# Tuning a minibinder against a YjbQ family protein

The target is a YjbQ family protein from Pseudomonadota.

Target sequence: MRQEFFTLELVTNGQKLYEFTENTLHWIDDLNLNNGLLNLSIQHTSASLIVQENADPDVRIDLKNYFNKLVPMDENLYIHKSEGKDDMPAHIKSALTNNQISLSIKDKKLLLGTWQGLYLFEHRTSKHKRKIIHHYFGD

Starting binder: MIEEVKRRVNASKSADEMVAVVREIMKGVKIVQSEFTRIKQIIFEYLYAHGVSAKGYDYSWDDNGFHISKQ

Structure prediction before any mutation:
Amino acid sequence: MRQEFFTLELVTNGQKLYEFTENTLHWIDDLNLNNGLLNLSIQHTSASLIVQENADPDVRIDLKNYFNKLVPMDENLYIHKSEGKDDMPAHIKSALTNNQISLSIKDKKLLLGTWQGLYLFEHRTSKHKRKIIHHYFGD
Amino acid sequence: MIEEVKRRVNASKSADEMVAVVREIMKGVKIVQSEFTRIKQIIFEYLYAHGVSAKGYDYSWDDNGFHISKQ
């Protein structure tokens, strides 16, 4: 059994989906990972992970806008206020989404549908550095 | 090779010409998954800019390179 670990660091600047599919694919290729499971986990509570369409950009724009309507930056709605207007909404958006993605690797291929991309969903409005743990179990 | 694909795709005057160009460049060219993904994105951006659905094509890659066919 082979296990491999990699921490991907991404710099974000505002609320957006940040695709990191190519970083993951390069890592799989560089290490010659053949068959196994890949677990991705974000090491933060105010950003999250999602598998989403990496084609039509309006899908991702609508996702961001919808979550901002669902979880407004209205300080009157929350008791946690000390870290800014966007902090408690970012925690809620993270709780409503995923902190992990599990994917299969077969014959050196990450098994994604044609237009599936791997995204970091940044919920804060300013610049942040975010860490995504890649953990492989396989051959 | 990716830059040549991007340049030649973007110079194409139609979706059919773009498909022919991609097939010509990629014939016998071995690629990895990250290159496959990038070529698909180049094709998507061309088709999107020209009002053609990228989802009307099938995409794959194997030991003989990148493949595209109209559904």

All structures and binding outcomes here are computed predictions, not laboratory measurements.

## Design 1: K40T

K40T ranks better than the starting binder and becomes the working design. Lys40, on the binder's third helix, hydrogen-bonds to the backbone of target Thr114, while the shorter threonine makes no lasting contact. Elsewhere, binder Thr37 meets target Leu25, Phe44 shifts from target Asp56 to Asn54, and Tyr48 gains a hydrogen bond to target Asp58, though Val32 leaves target Asp29. The benefit may come from this resettling.

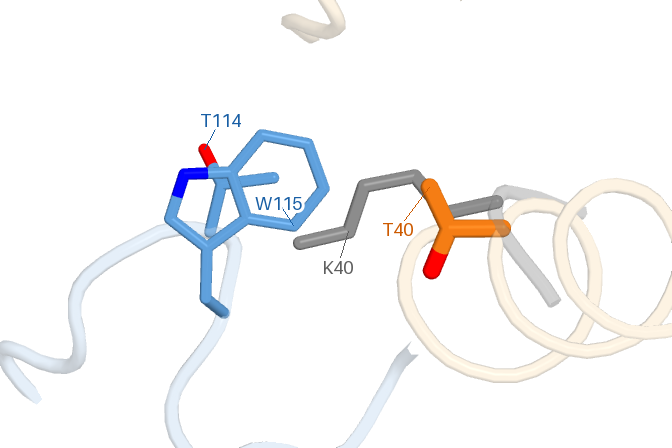
K40T near target Thr114 and Trp115, with the old side chain gray, the new one orange and target residues blue. These views use one predicted model apiece and draw its polar contacts as dashes; a bond that most other predictions lack is treated as absent in the text.

## Design 2: Y48H

With Y48H the ranking stays about level, so Tyr48 remains. This third-helix tyrosine lies against target Pro57 and hydrogen-bonds to Asp58, whereas the smaller histidine only grazes Asp56. Binder Thr37 and Phe44 also lose contacts, but there may be compensation: Thr40 now touches target Thr114 and Trp115, and Gln41 hydrogen-bonds to target Asn54.

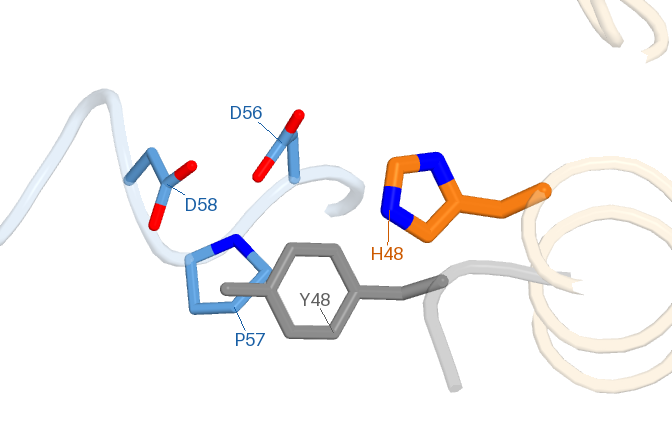
Y48H beside target Asp56, Pro57 and Asp58.

## Design 3: T37F

T37F ranks better and is carried forward. From the third helix, threonine reaches only target Leu25, while phenylalanine spreads across Glu19, Thr21, Glu22 and Leu25. The ring probably helps by covering nonpolar surface, which includes the carbon stems of the glutamates as well as the leucine.

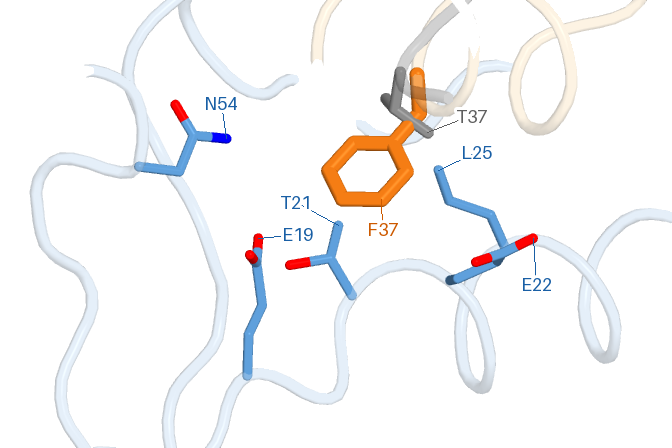
T37F among target Glu19, Thr21, Glu22, Leu25 and Asn54.

## Design 4: F44L

The binder ranks worse with F44L, and the mutation is dropped. Phe44, also on the third helix, touches target Asn54, Ala55 and Trp115. Leucine keeps the last two but loses Asn54, and binder Tyr48 slips off target Asp56. New contacts with target Asp29 and Trp115 elsewhere do not make up the difference, suggesting that this loop surface prefers a broad ring to a branched chain.

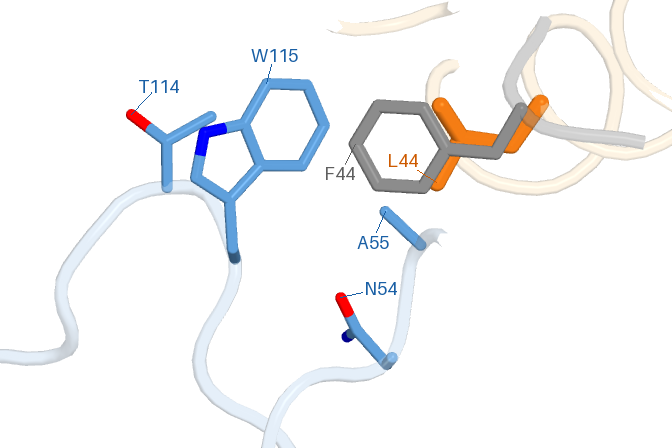
F44L with target Asn54, Ala55, Thr114 and Trp115.

## Design 5: Q41M, H67Y

Together, Q41M and H67Y leave the ranking essentially unchanged, and neither is kept. On the third helix, methionine rests against target Asn54, where glutamine only brushes Asn54 and Glu19. Position 67, on the binder's second strand, has no stable target contact with either side chain.

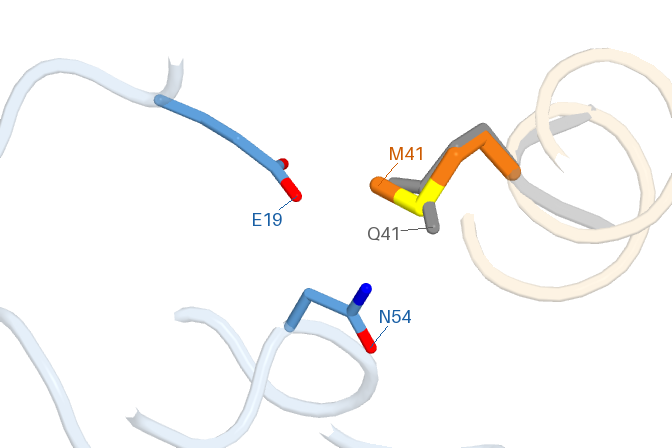
Q41M near target Glu19 and Asn54.

## Design 6: W61Y

W61Y ranks about the same, so the working design keeps Trp61. On the binder's first strand, either ring lies against target Lys109. A lysine's long carbon chain makes a good partner for an aromatic face, and the smaller ring appears sufficient.

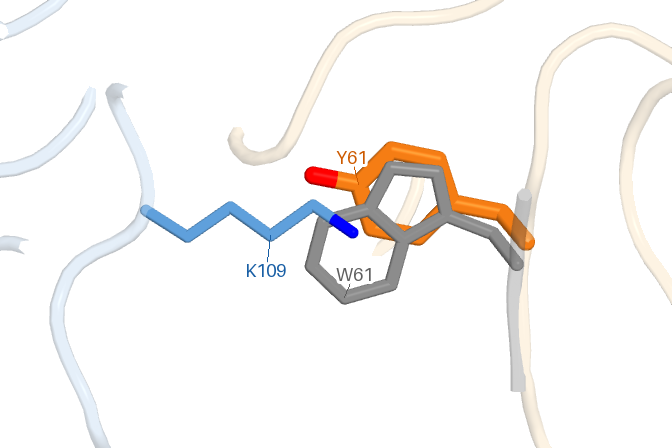
W61Y against target Lys109.

## Design 7: Q41M

On its own, Q41M makes no real difference to the ranking and is set aside. Methionine again turns a glancing touch on target Asn54 into a firmer one, but that seems to add little.

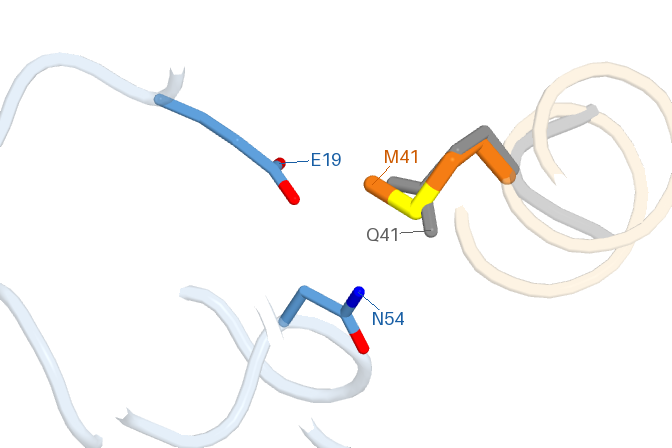
Q41M alongside target Glu19 and Asn54.

## Design 8: S14T, T40K, Q41M, W61Y

The combination of S14T, T40K, Q41M and W61Y ranks better, and all four enter the working design. The restored Lys40 hydrogen-bonds to the backbone of target Thr114 and leans on Trp115. Met41 only skims target Asn54 and Trp115, Tyr61 holds the Lys109 contact, and loop position 14 stays off the interface. Binder Val32 and the Ser34 backbone engage target Asp29, while Phe37 loses target Glu19 and Tyr48 loses target Asp56.

No single mutation can take the credit. Q41M and W61Y were each neutral alone, and removing Lys40 helped earlier, so these effects may depend on the surrounding sequence.

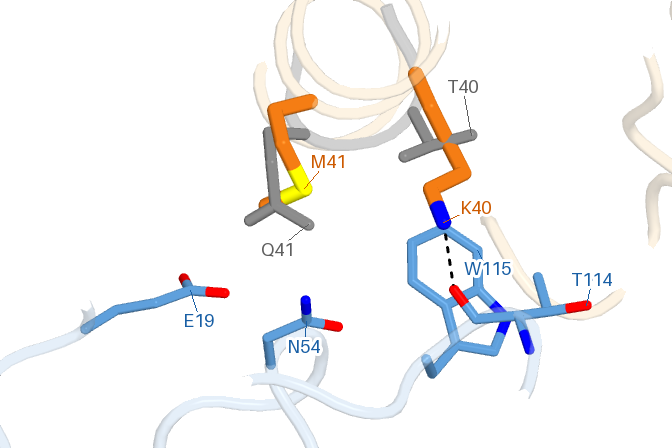
Q41M and T40K with target Glu19, Asn54, Thr114 and Trp115.

## Design 9: F44Q

F44Q ranks worse, so Phe44 stays. Glutamine still reaches target Trp115 but gives up Ala55. As with leucine, the likely cost is losing a wide nonpolar face against these loop residues.

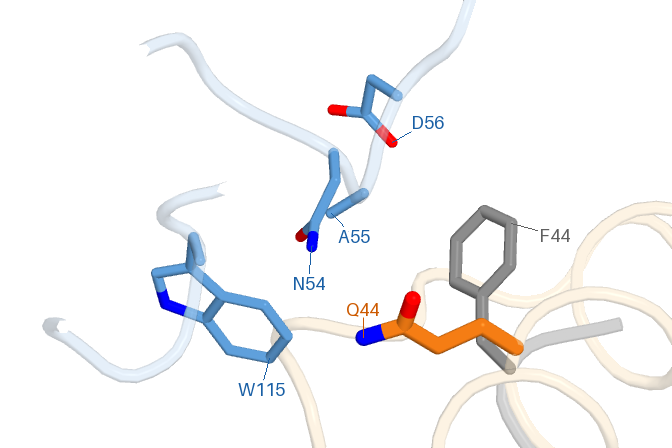
F44Q near target Asn54, Ala55, Asp56 and Trp115.

## Design 10: K40Y, Y59W

Pairing K40Y with Y59W ranks far worse, and both are discarded. Tyr40 stays against target Trp115 but trades the Thr114 backbone hydrogen bond for one to Asn54. On the first strand, Trp59 adds target Thr114 to the Trp115 contact that tyrosine makes. Two bulkier rings might crowd this loop, though the contacts themselves do not explain so large a drop.

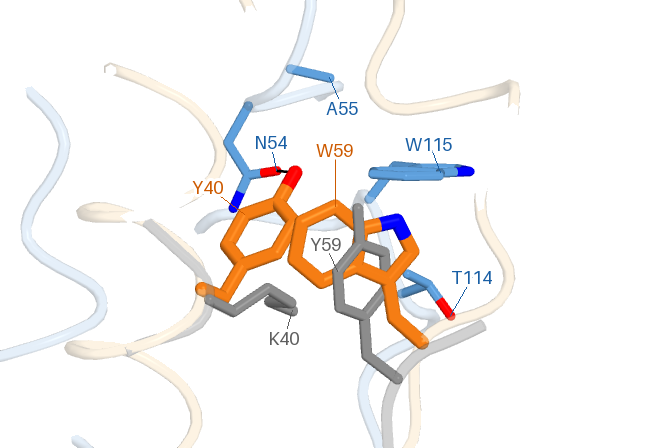
K40Y and Y59W around target Asn54, Ala55, Thr114 and Trp115.

## Design 11: R38N, Y48K

A far worse ranking follows R38N with Y48K, leaving the working design as it is. Arg38, on the third helix, forms a salt bridge with target Glu22, which neutral asparagine reduces to a hydrogen bond. Lys48 still touches target Pro57, but without a ring to lay against it. Binder Ser34 also loses its hydrogen bonds to target Asp29. The missing charge pair is a plausible cause, but the two mutations are not separated.

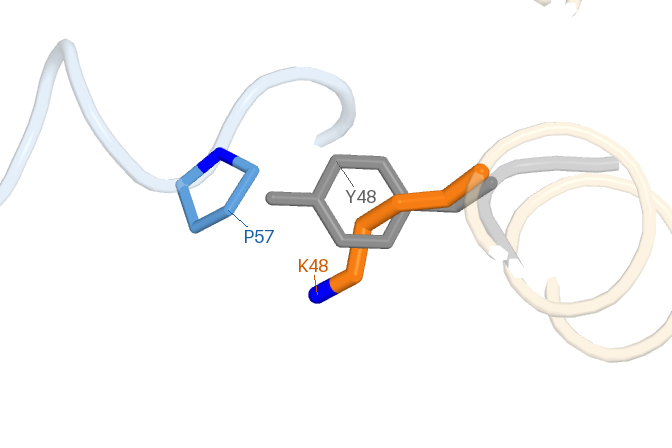
Y48K next to target Pro57.

## Design 12: R38S, K40G, M41I, F44H

The set R38S, K40G, M41I and F44H ranks far worse and is not adopted. Ser38 replaces the salt bridge to target Glu22 with a hydrogen bond. Gly40 loses target Thr114 and Trp115, and glycine also tends to destabilize helices. Ile41 just grazes target Glu19, which binder Phe37 regains. His44 keeps target Ala55 and Trp115 with a smaller, more polar ring. Several of these changes could contribute.

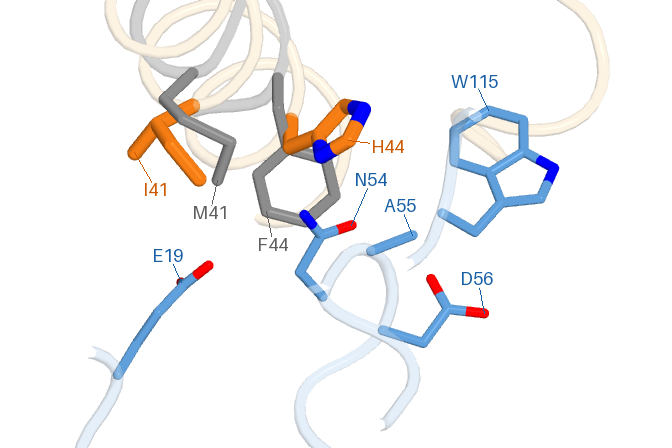
F44H and M41I with target Glu19, Asn54, Ala55, Asp56 and Trp115.

## Design 13: S34H, R38Y, K40N, Y59L

Combining S34H, R38Y, K40N and Y59L ranks far worse, so none is retained. Ser34, early in the third helix, hydrogen-bonds to target His26 and Asp29. Histidine keeps a bond to Asp29 but loses the His26 bond and the one made through the binder's backbone. Tyr38 touches and hydrogen-bonds to target Glu22 without pairing its charge. Asn40 hardly reaches target Thr114 or Trp115, while Leu59 still meets Trp115. Binder Val32 leaves target Asp29 as Phe37 picks up Glu19. The weakened polar network may be responsible.

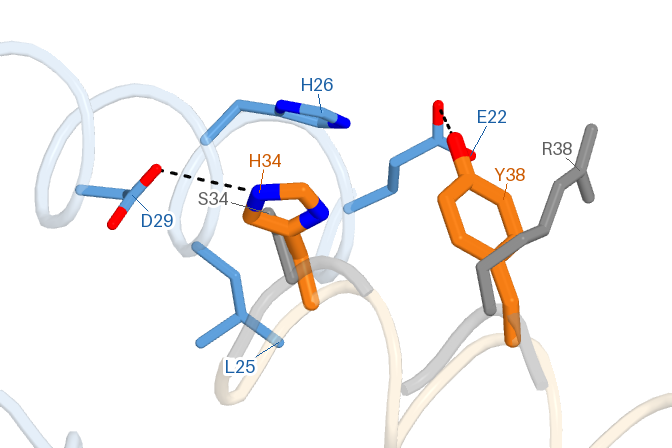
S34H and R38Y facing target Glu22, Leu25, His26 and Asp29.

## Design 14: V32T

The ranking hardly moves with V32T, and valine stays. In the loop before the third helix, threonine makes only faint contact with target Asp29, where valine sits against it. Binder Ser34 loses its bonds to Asp29 and Phe37 gains target Glu19. The Asp29 contacts therefore look dispensable here.

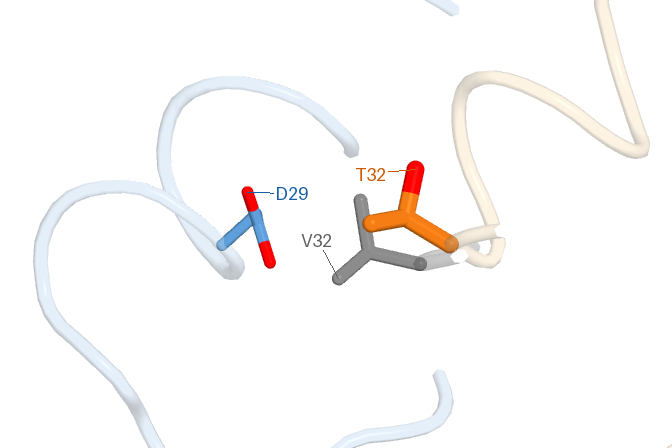
V32T beside target Asp29.

## Design 15: S60I, Y61F

S60I with Y61F ranks better, giving a new working design. Both sit on the first strand. Position 60 has no lasting target contact before or after, and Phe61 lies on target Lys109 as tyrosine does, so the contacts do not explain the gain. Isoleucine favors strands and might steady the binder, but its effect is not isolated.

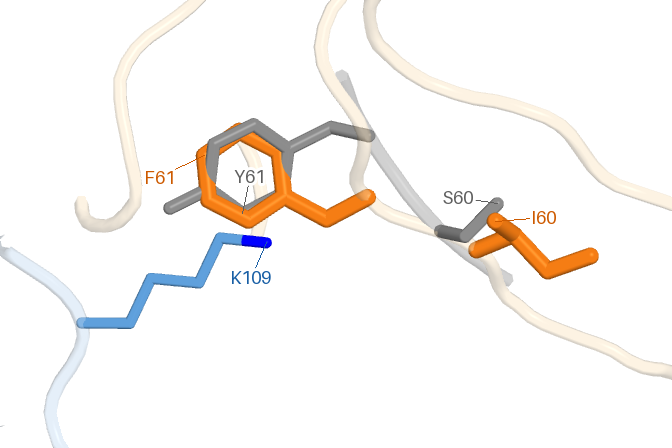
Y61F and S60I near target Lys109.

## Design 16: S34H, F44L

With S34H and F44L, the binder ranks worse, and both are rejected. His34 hydrogen-bonds to target His26 and Asp29 but lacks the backbone bond to Asp29 seen with serine. Leu44 again loses target Asn54. Since F44L alone ranked worse earlier, it could account for this result.

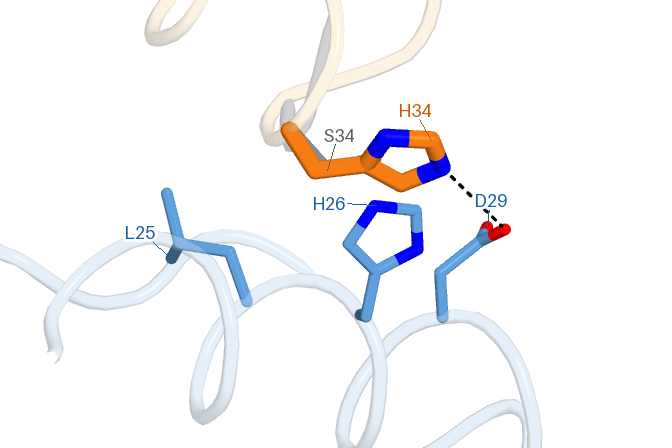
S34H with target Leu25, His26 and Asp29.

## Design 17: K40M, F44W, A54E, Y59R

K40M, F44W, A54E and Y59R together rank far worse and are dropped. The prediction gives no reliable placement of the binder, so new contacts cannot be read. In the working design, Lys40 bonds to the backbone of target Thr114, Phe44 and Tyr59 rest on target Trp115, and the binder's loop residue Ala54 lightly touches target Ala55 and Trp115. Changing size or charge all around one patch may be too disruptive.

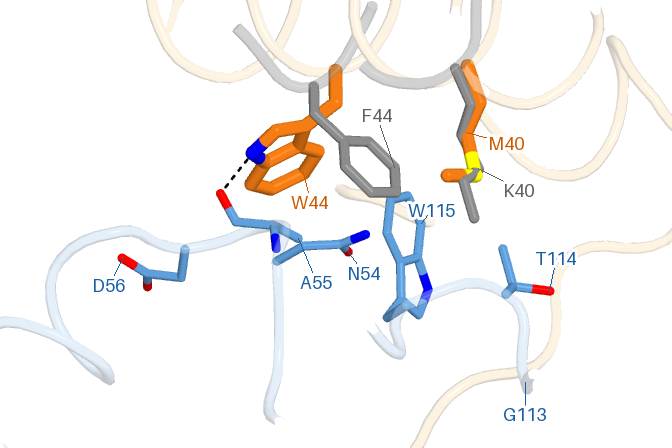
F44W and K40M with target Asn54, Ala55, Asp56, Gly113, Thr114 and Trp115.

## What this target wants from a binder

Design 15 is the best overall. It ranks far better than the start, has a confidently predicted interface, and carries S14T, T37F, Q41M, S60I and W61F.

Final binder: MIEEVKRRVNASKTADEMVAVVREIMKGVKIVQSEFFRIKMIIFEYLYAHGVSAKGYDYIFDDNGFHISKQ

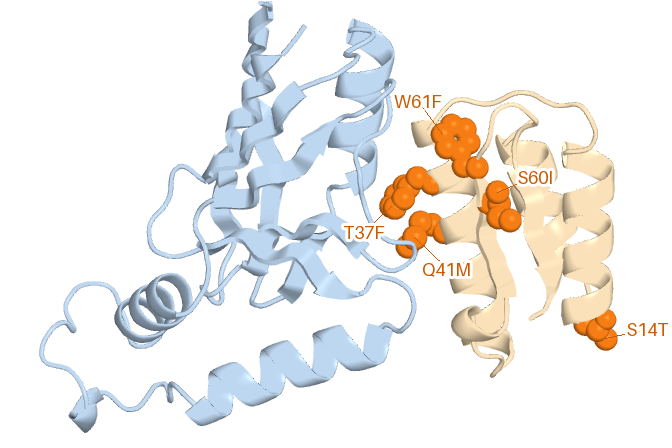
The final complex, with the target pale blue, the binder pale orange and side chains that differ from the start as orange spheres.

The predictions favor a third helix that presents two phenylalanines: Phe37 over target Thr21, Glu22 and Leu25, and Phe44 against target Asn54, Ala55 and Trp115. Single mutations support both. Binder Tyr59 and Lys55 also flank target Trp115, and an aromatic ring at position 61 covers target Lys109.

Polar contacts surround these rings. Binder Arg38 pairs with target Glu22, Lys55 with target Glu53, Gln33 bonds to the backbone of target Leu110, and Ser34 bonds to target His26 and Asp29. Every design lacking Arg38 ranks far worse, although each has other mutations too. Gln33 and Lys55 are never varied.

Binder positions 32, 41 and 48 tolerate Thr, Gln or Met, and His, respectively, while the choice between Lys and Thr at 40 appears to depend on context. The predictions argue against leucine or glutamine at 44 and, less directly, against removing the charge at 38 or changing several residues around target Trp115 at once.